The target was a PIN domain-containing protein from Francisellaceae, and the sequence used may represent just one of its domains.

Target sequence: MLRKPIILDTCAIAYLFLSDELDTKHQVSDGLLSYIENHGAVILSISFAELECLTRKSYNSLSSLDVNELYSELSKIFEIVDIDTDLWLEAVRLEWDHKDPADRLIVAYAKYYNYPIATSDLKIKSYYSNTII

The binding site was mostly helical, with nonpolar target residues such as F17, L33, I77 and F78 alongside the acidic D20, E21 and E37. The starting design was a 71-residue minibinder that presented two helices to this surface.

Starting sequence: SRLERVTRFYEFRIRFLRGRLARHQARLAEVIAAGDDDAPEKAKEIRRKISKVEDRIEINKKAFARFLAEQ

Computed backbone of the complex, before any changes:
């Protein structure tokens, strides 16, 4: 039986590993943790680009985060999915008026494999209901 | 195997949180030693982060223990 891992978007990675740096009380649910335990998780490489961008914002305390080190450690645990041309084209072709390229890539990947997405993004949740956070 | 994957996940998560805890503790010591006018406000915020990380470490230890008991 093929496992269907959950795709971690950037906010899910932050909630799992960086919650002390977030000015929020958002937490991952027991349901998400149970899903990762049973089925595993994957991360699209664009999430590390997003994390790097976050380290550059002056109001975030992520400026000390070494994104290369986080990538290296997470790749030992989860599959890191690179973005190829086919995925870009699928993302652009989504019939969805949300413009964010990272969100479109994540949703395109999820739809292709019928994987759930770990996200708190309401725009993703309204377009692709198979979400757990 | 599932046991190996989950073990790596919780062990990494706890190790990462302990590293963050140590960083906050070092930052708190620096703020106190500097003694600037805003040191009390900075120290209060850093102590709040420390408490969050300590809580997350304990939660993860309990979740991992629960998983292992189910095996």
């Amino acid at each position: 039986m093929l496992r269907k891992p959950i795709i971690l978007d950037t906010c899910a990675i932050a909630y799992l590993f960086l919650s002390d740096e977030l000015d929020t009380k958002h937490q991952v649910s027991d349901g998400l943790l149970s899903y990762i335990e049973n089925h595993g998780a994957v991360i699209l490489s664009i999430s590390f680009a997003e994390l790097e961008c976050l380290t550059r914002k002056s109001y975030n305390s992520l400026s000390s985060l070494d994104v290369n080190e986080l990538y290296s450690e997470l790749s030992k645990i989860f599959e890191i999915v690179d973005i190829d041309t086919d995925l870009w084209l699928e993302a652009v072709r989504l019939e969805w008026d949300h413009k964010d390229p990272a969100d479109r890539l994540i949703v395109a990947y999820a739809k292709y494999y019928n994987y759930p997405i770990a996200t708190s993004d309401l725009k993703i949740k309204s377009y692709y209901s198979n979400t757990i956070i | 195997s599932r046991l190996e994957r989950v073990t790596r996940f919780y062990e990494f998560r706890i190790r990462f949180l302990r590293g963050r805890l140590a960083r906050h503790q070092a930052r708190l010591a620096e703020v106190i030693a500097a003694g600037d006018d805003d040191a009390p406000e900075k120290a209060k915020e850093i102590r709040r982060k420390i408490s969050k990380v300590e809580d997350r470490i304990e939660i993860n230890k309990k979740a991992f223990a629960r998983f292992l008991a189910e095996q």

All structures and binding outcomes described here were computed rather than measured. Each step altered the parent sequence, meaning the best design up to that point. Residues belong to the binder unless identified as the target's.

The first step was F9R, in helix 1, where the phenylalanine packed against target L33 and F78. With arginine swapped in, the binder ended up weaker in the prediction. No reliable bound arrangement emerged, possibly because a charge was poorly suited to these nonpolar neighbors.

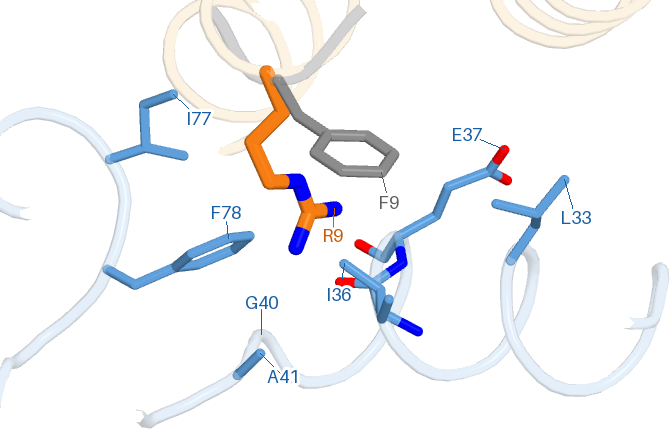
F9R laid onto the parent's pose near target L33, I36 and F78, with the old side chain gray, the new one orange and target residues blue. These views use one predicted model apiece and draw its polar contacts as dashes; only those that persist from model to model count as bonds in the text.

Next came R5Q+K49E. R5 hydrogen-bonded to the backbone of target E37 and lay near the like-charged target R3, while K49, in helix 2, formed a salt bridge with target E21. After these substitutions, the binder showed a predicted loss in affinity, and its placement was uncertain. Facing one carboxylate with another was a plausible cause, although the two changes could not be separated.

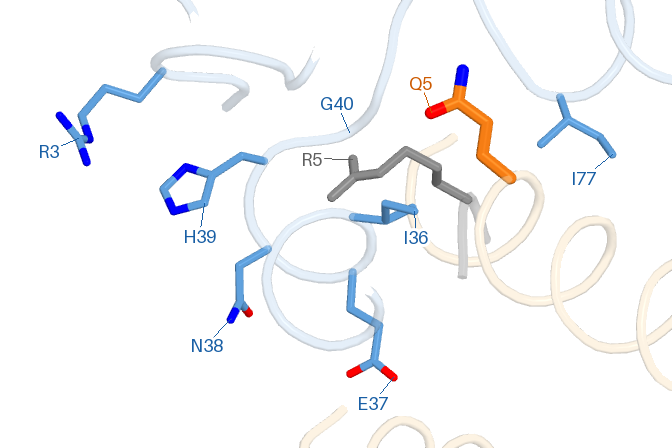
R5Q beside target R3, I36 and E37.

F9L returned to the phenylalanine resting on target L33 and F78. Relative to the parent sequence, the variant was expected to bind worse. It gave no dependable pose to explain why, but staying nonpolar was evidently not enough in this background.

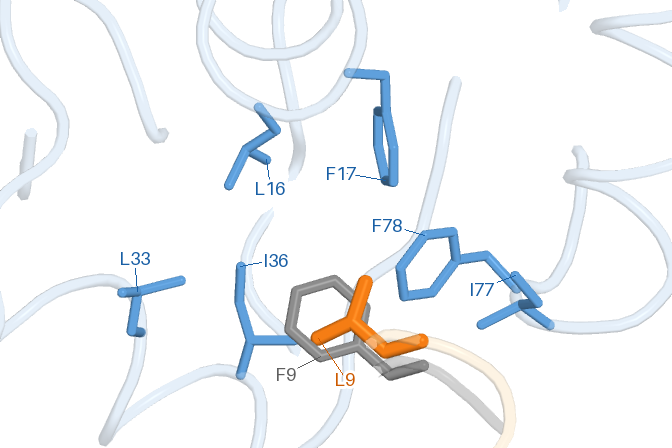
F9L among target L33, I36, I77 and F78.

R56K+I59V altered helix 2, where R56 hydrogen-bonded to target Q27 and I59 made no persistent contact. The swap yielded a stronger predicted binder and was carried forward. K56 only grazed target Y15, S19 and Q27, and V59 remained out of contact, so the interface offered no clear reason for the gain.

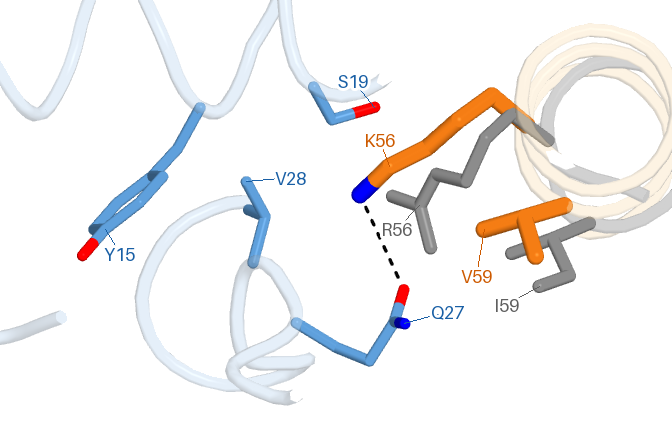
R56K+I59V, with target Y15, S19 and Q27.

R20N+H24D+V53K changed three neighbors of target D20. R20 formed salt bridges with target D20 and E21 and lay against target L18, H24 hydrogen-bonded to D20, and V53 packed against it. Afterward, computed affinity fell sharply and the binder had no well-defined position. Removing a positive charge and adding a negative one beside an acidic patch probably contributed, though no single substitution could be blamed.

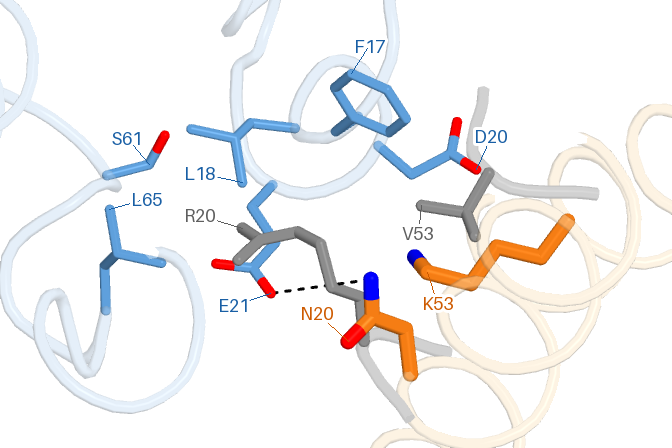
R20N and V53K near target L18, D20 and E21.

R5W replaced an arginine that, in the current parent, hydrogen-bonded to the backbone of target I36 and touched target G40. This variant was predicted to bind better and became the parent sequence. The tryptophan packed against target I36, E37, G40, I77 and F78, while R8 and F9 gained contact with target I77. The broad indole ring probably covered this largely nonpolar surface better than a flexible, charged chain could.

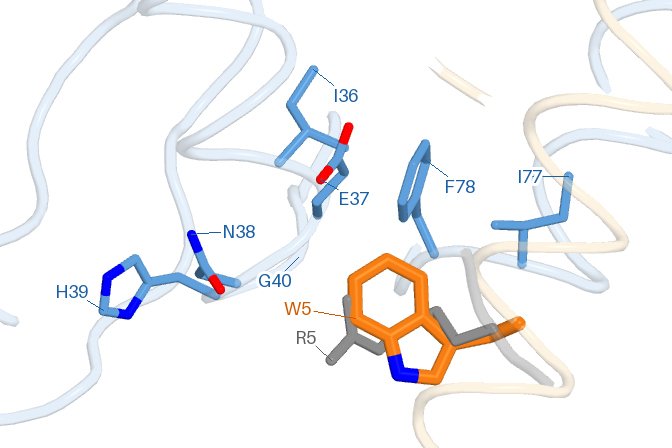
R5W beside target I36, E37, G40, I77 and F78.

H24Y exchanged the helix 1 histidine that hydrogen-bonded to target D20. Swapping in tyrosine left a much weaker binder in the model, without a credible pose. Tyrosine can also donate a hydrogen bond, but its longer reach may not have suited the distance to this carboxylate.

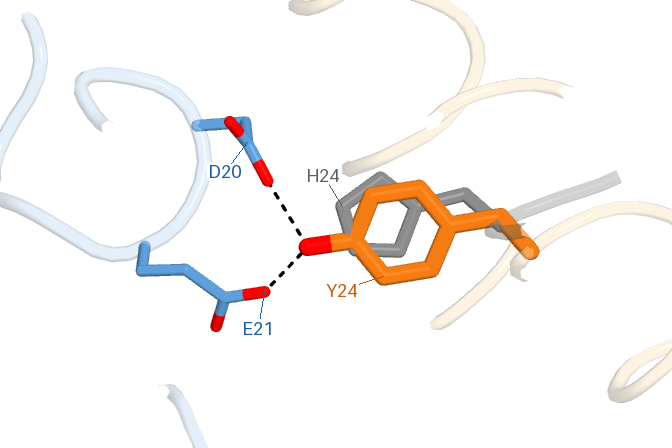
H24Y near target D20 and E21.

V6R+R13V+L17D ran along helix 1. V6 packed against target E37, R13 rested on target L16 and F17 and hydrogen-bonded to the backbone of the former, and L17 brushed those same two residues. The variant showed a large predicted loss in affinity and could not be placed reliably. An aspartate beside nonpolar target side chains was one likely liability, but the individual effects were unresolved.

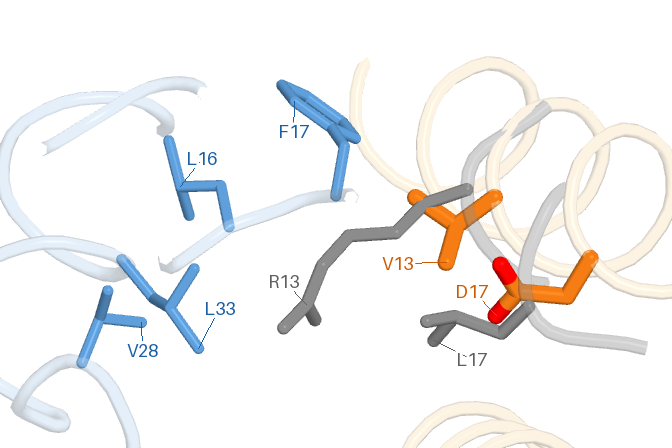
R13V and L17D near target L16, F17 and L33.

In K49E+A63V, the lysine had lain against target D20 and paired with target E21, while the alanine lightly touched target L33 and E37. Relative to the parent sequence, the variant was expected to bind far worse. Its pose was unsettled, as with the earlier K49E variant, which again suggested charge repulsion without excluding a role for the valine.

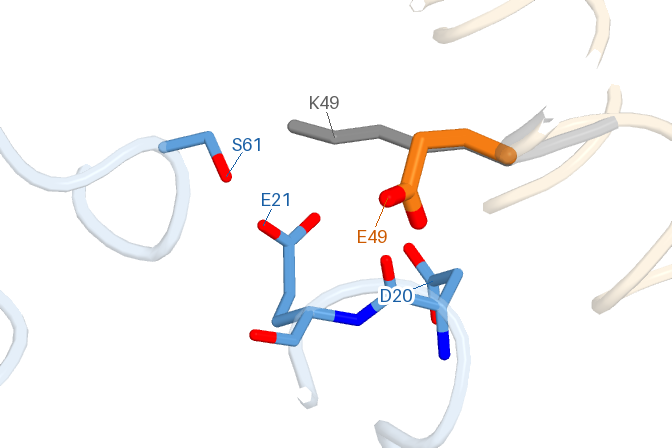
K49E laid onto the parent's pose beside target D20 and E21.

R23K+A63K changed the same alanine together with an arginine that hydrogen-bonded to target S64. With both lysines in place, the binder ended up much weaker by computation. Yet K23 bonded to the backbone of target S64, and K63 formed a salt bridge with target D30 and packed against target L33. These apparently favorable contacts did not account for the loss.

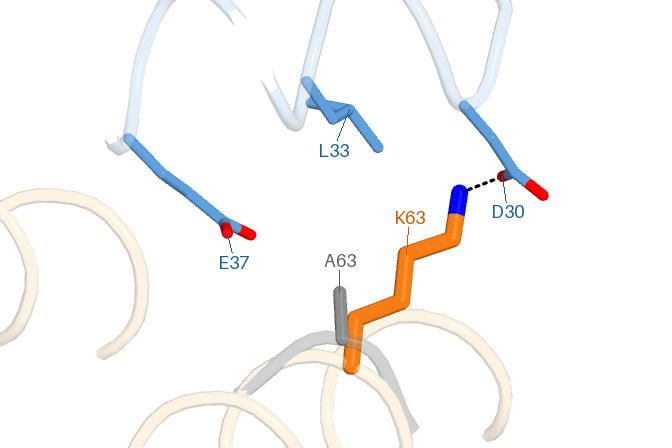
A63K with target D30, L33 and E37.

K56I replaced a lysine that now packed against target S19. After the substitution, predicted affinity was about level with that of the parent sequence, which was retained. The isoleucine only skimmed the serine, and small contact changes appeared elsewhere. A positive charge therefore seemed dispensable at position 56.

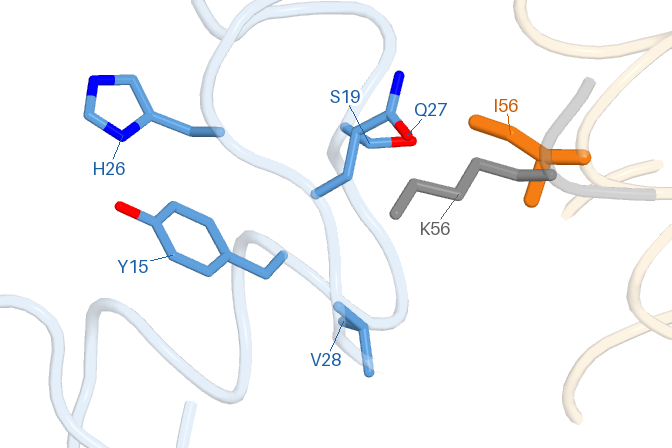
K56I near target Y15, S19 and Q27.

K49R kept the charge of the lysine that met target D20 and E21. Compared with the parent sequence, it was predicted to bind far worse. The arginine preserved the salt bridge to target E21 and hydrogen-bonded to the backbone of target D20, while R8 lost contact with target I77. The bulkier guanidinium group may have shifted the binder, but the local contacts gave no clear explanation.

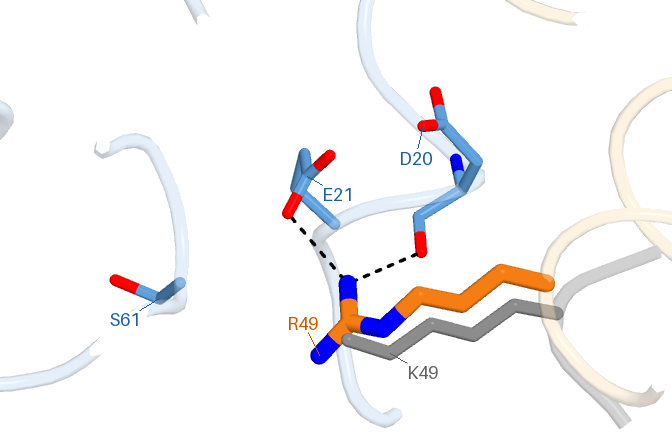
R49, introduced by K49R, beside target D20 and E21.

R20K made the opposite exchange, at the arginine that touched target L18 and bridged target D20 and E21. Swapping in lysine gave a much weaker predicted binder with no trustworthy pose. Charge alone appeared insufficient, perhaps because arginine's longer reach and multiple hydrogen-bond donors served both carboxylates at once.

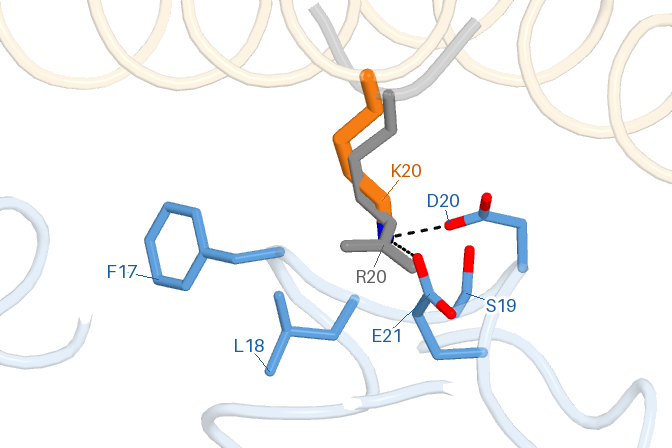
R20K near target L18, D20 and E21.

R8L+R20S+K52R changed that arginine again, along with R8, which lay against target K76 and I77, and K52, which touched target D20 and bonded to the backbone of target L22. Modelled affinity dropped steeply. L8 made only glancing contact, R52 paired with target D23, and S20 hydrogen-bonded to target D20 but could form neither of the former salt bridges. The result was consistent with a need for R20, though it did not isolate that position.

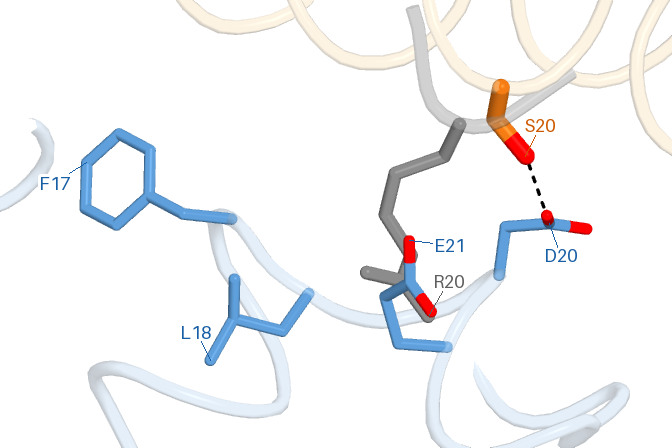
R20S beside target L18, D20 and E21.

W5R+H24Y+V53T altered the tryptophan spanning target I36, E37, G40, I77 and F78, and two residues that contacted target D20. Relative to the parent sequence, the variant was expected to bind much worse, and its position was uncertain. It reversed a favorable substitution and repeated an unfavorable one, so little could be inferred about the threonine.

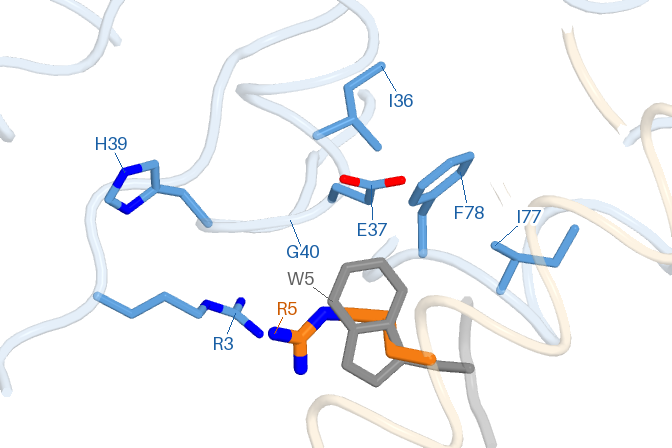
W5R near target I36, E37, I77 and F78.

R13A shortened the helix 1 arginine that packed against target L16 and F17 and bonded to the backbone of target L16. With alanine swapped in, the binder ended up far stronger in the prediction, and this became the parent sequence. A13 itself scarcely reached target F17, but binder L17 now packed against that ring, binder F16 met target E73, and W5 hydrogen-bonded to the backbone of target I36. A few contacts were lost, including that of F9 with target I77. Removing a long, charged side chain probably let the helix settle more favorably on the nonpolar surface. The earlier valine at this position had come with two other changes and was not a comparable test.

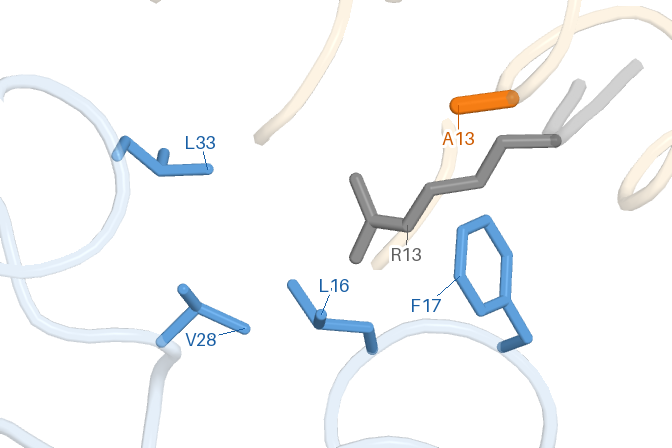
R13A beside target L16, F17 and L33.

F9V+E58A+N60Y combined a change at F9, then packed against target L33, I36 and F78, with two at helix 2 residues that lacked stable target contacts. Afterward, the binder showed a predicted gain in affinity, and all three were kept. V9 packed against target I77, and A58 remained out of contact. Y60 hydrogen-bonded to the backbone of target L16 and lay against target L33. The tyrosine may have taken over surface vacated by the phenylalanine, which could explain why a smaller residue was tolerated here when F9L alone had not been. No variant isolated these contributions.

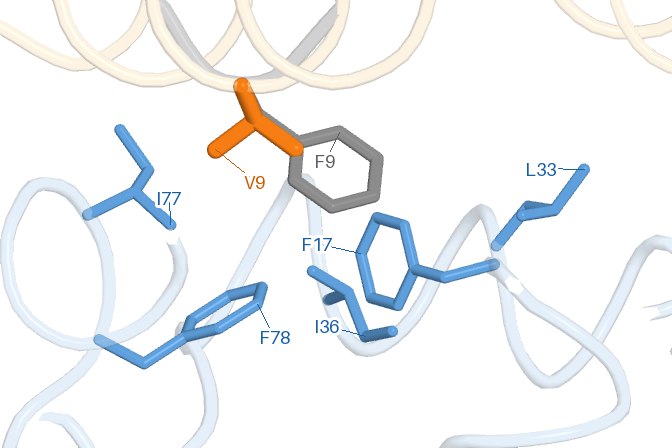
F9V near target L33, I36, I77 and F78.

This design was the best overall. It carried R5W+F9V+R13A+R56K+E58A+I59V+N60Y, had a confidently modelled interface, and was predicted to bind far better than the starting design.

Final sequence: SRLEWVTRVYEFAIRFLRGRLARHQARLAEVIAAGDDDAPEKAKEIRRKISKVEDKIAVYKKAFARFLAEQ

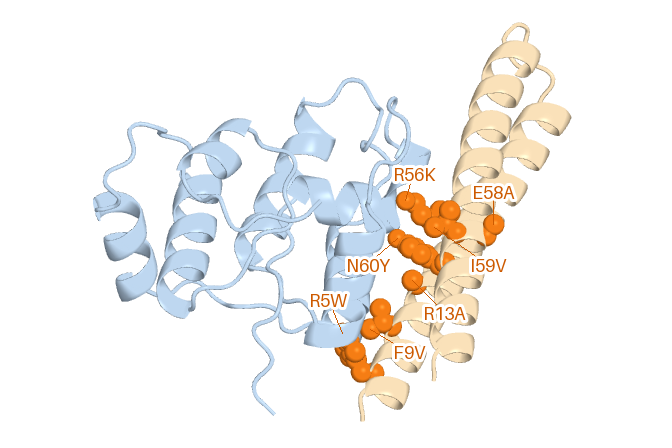
The final complex, with the target pale blue, the binder pale orange and side chains that differ from the start shown as orange spheres.

For this target, the predictions favored broad nonpolar packing alongside closely matched polar contacts. A large aromatic residue, W5, suited the surface around target I77 and F78. Binder F12, F16 and L17 covered target F17, helped by a small alanine at position 13, although F12 and F16 were never varied. Valine at position 9 was favored in a combination that included Y60, which reached target L16 and L33.

At target D20 and E21, the predictions favored specifically arginine at position 20, histidine at 24 and lysine at 49, whereas position 56 accepted either lysine or isoleucine. They argued against acidic residues facing this patch, arginine against the nonpolar surface at positions 5, 9 and 13, and the assumption that lysine and arginine are interchangeable.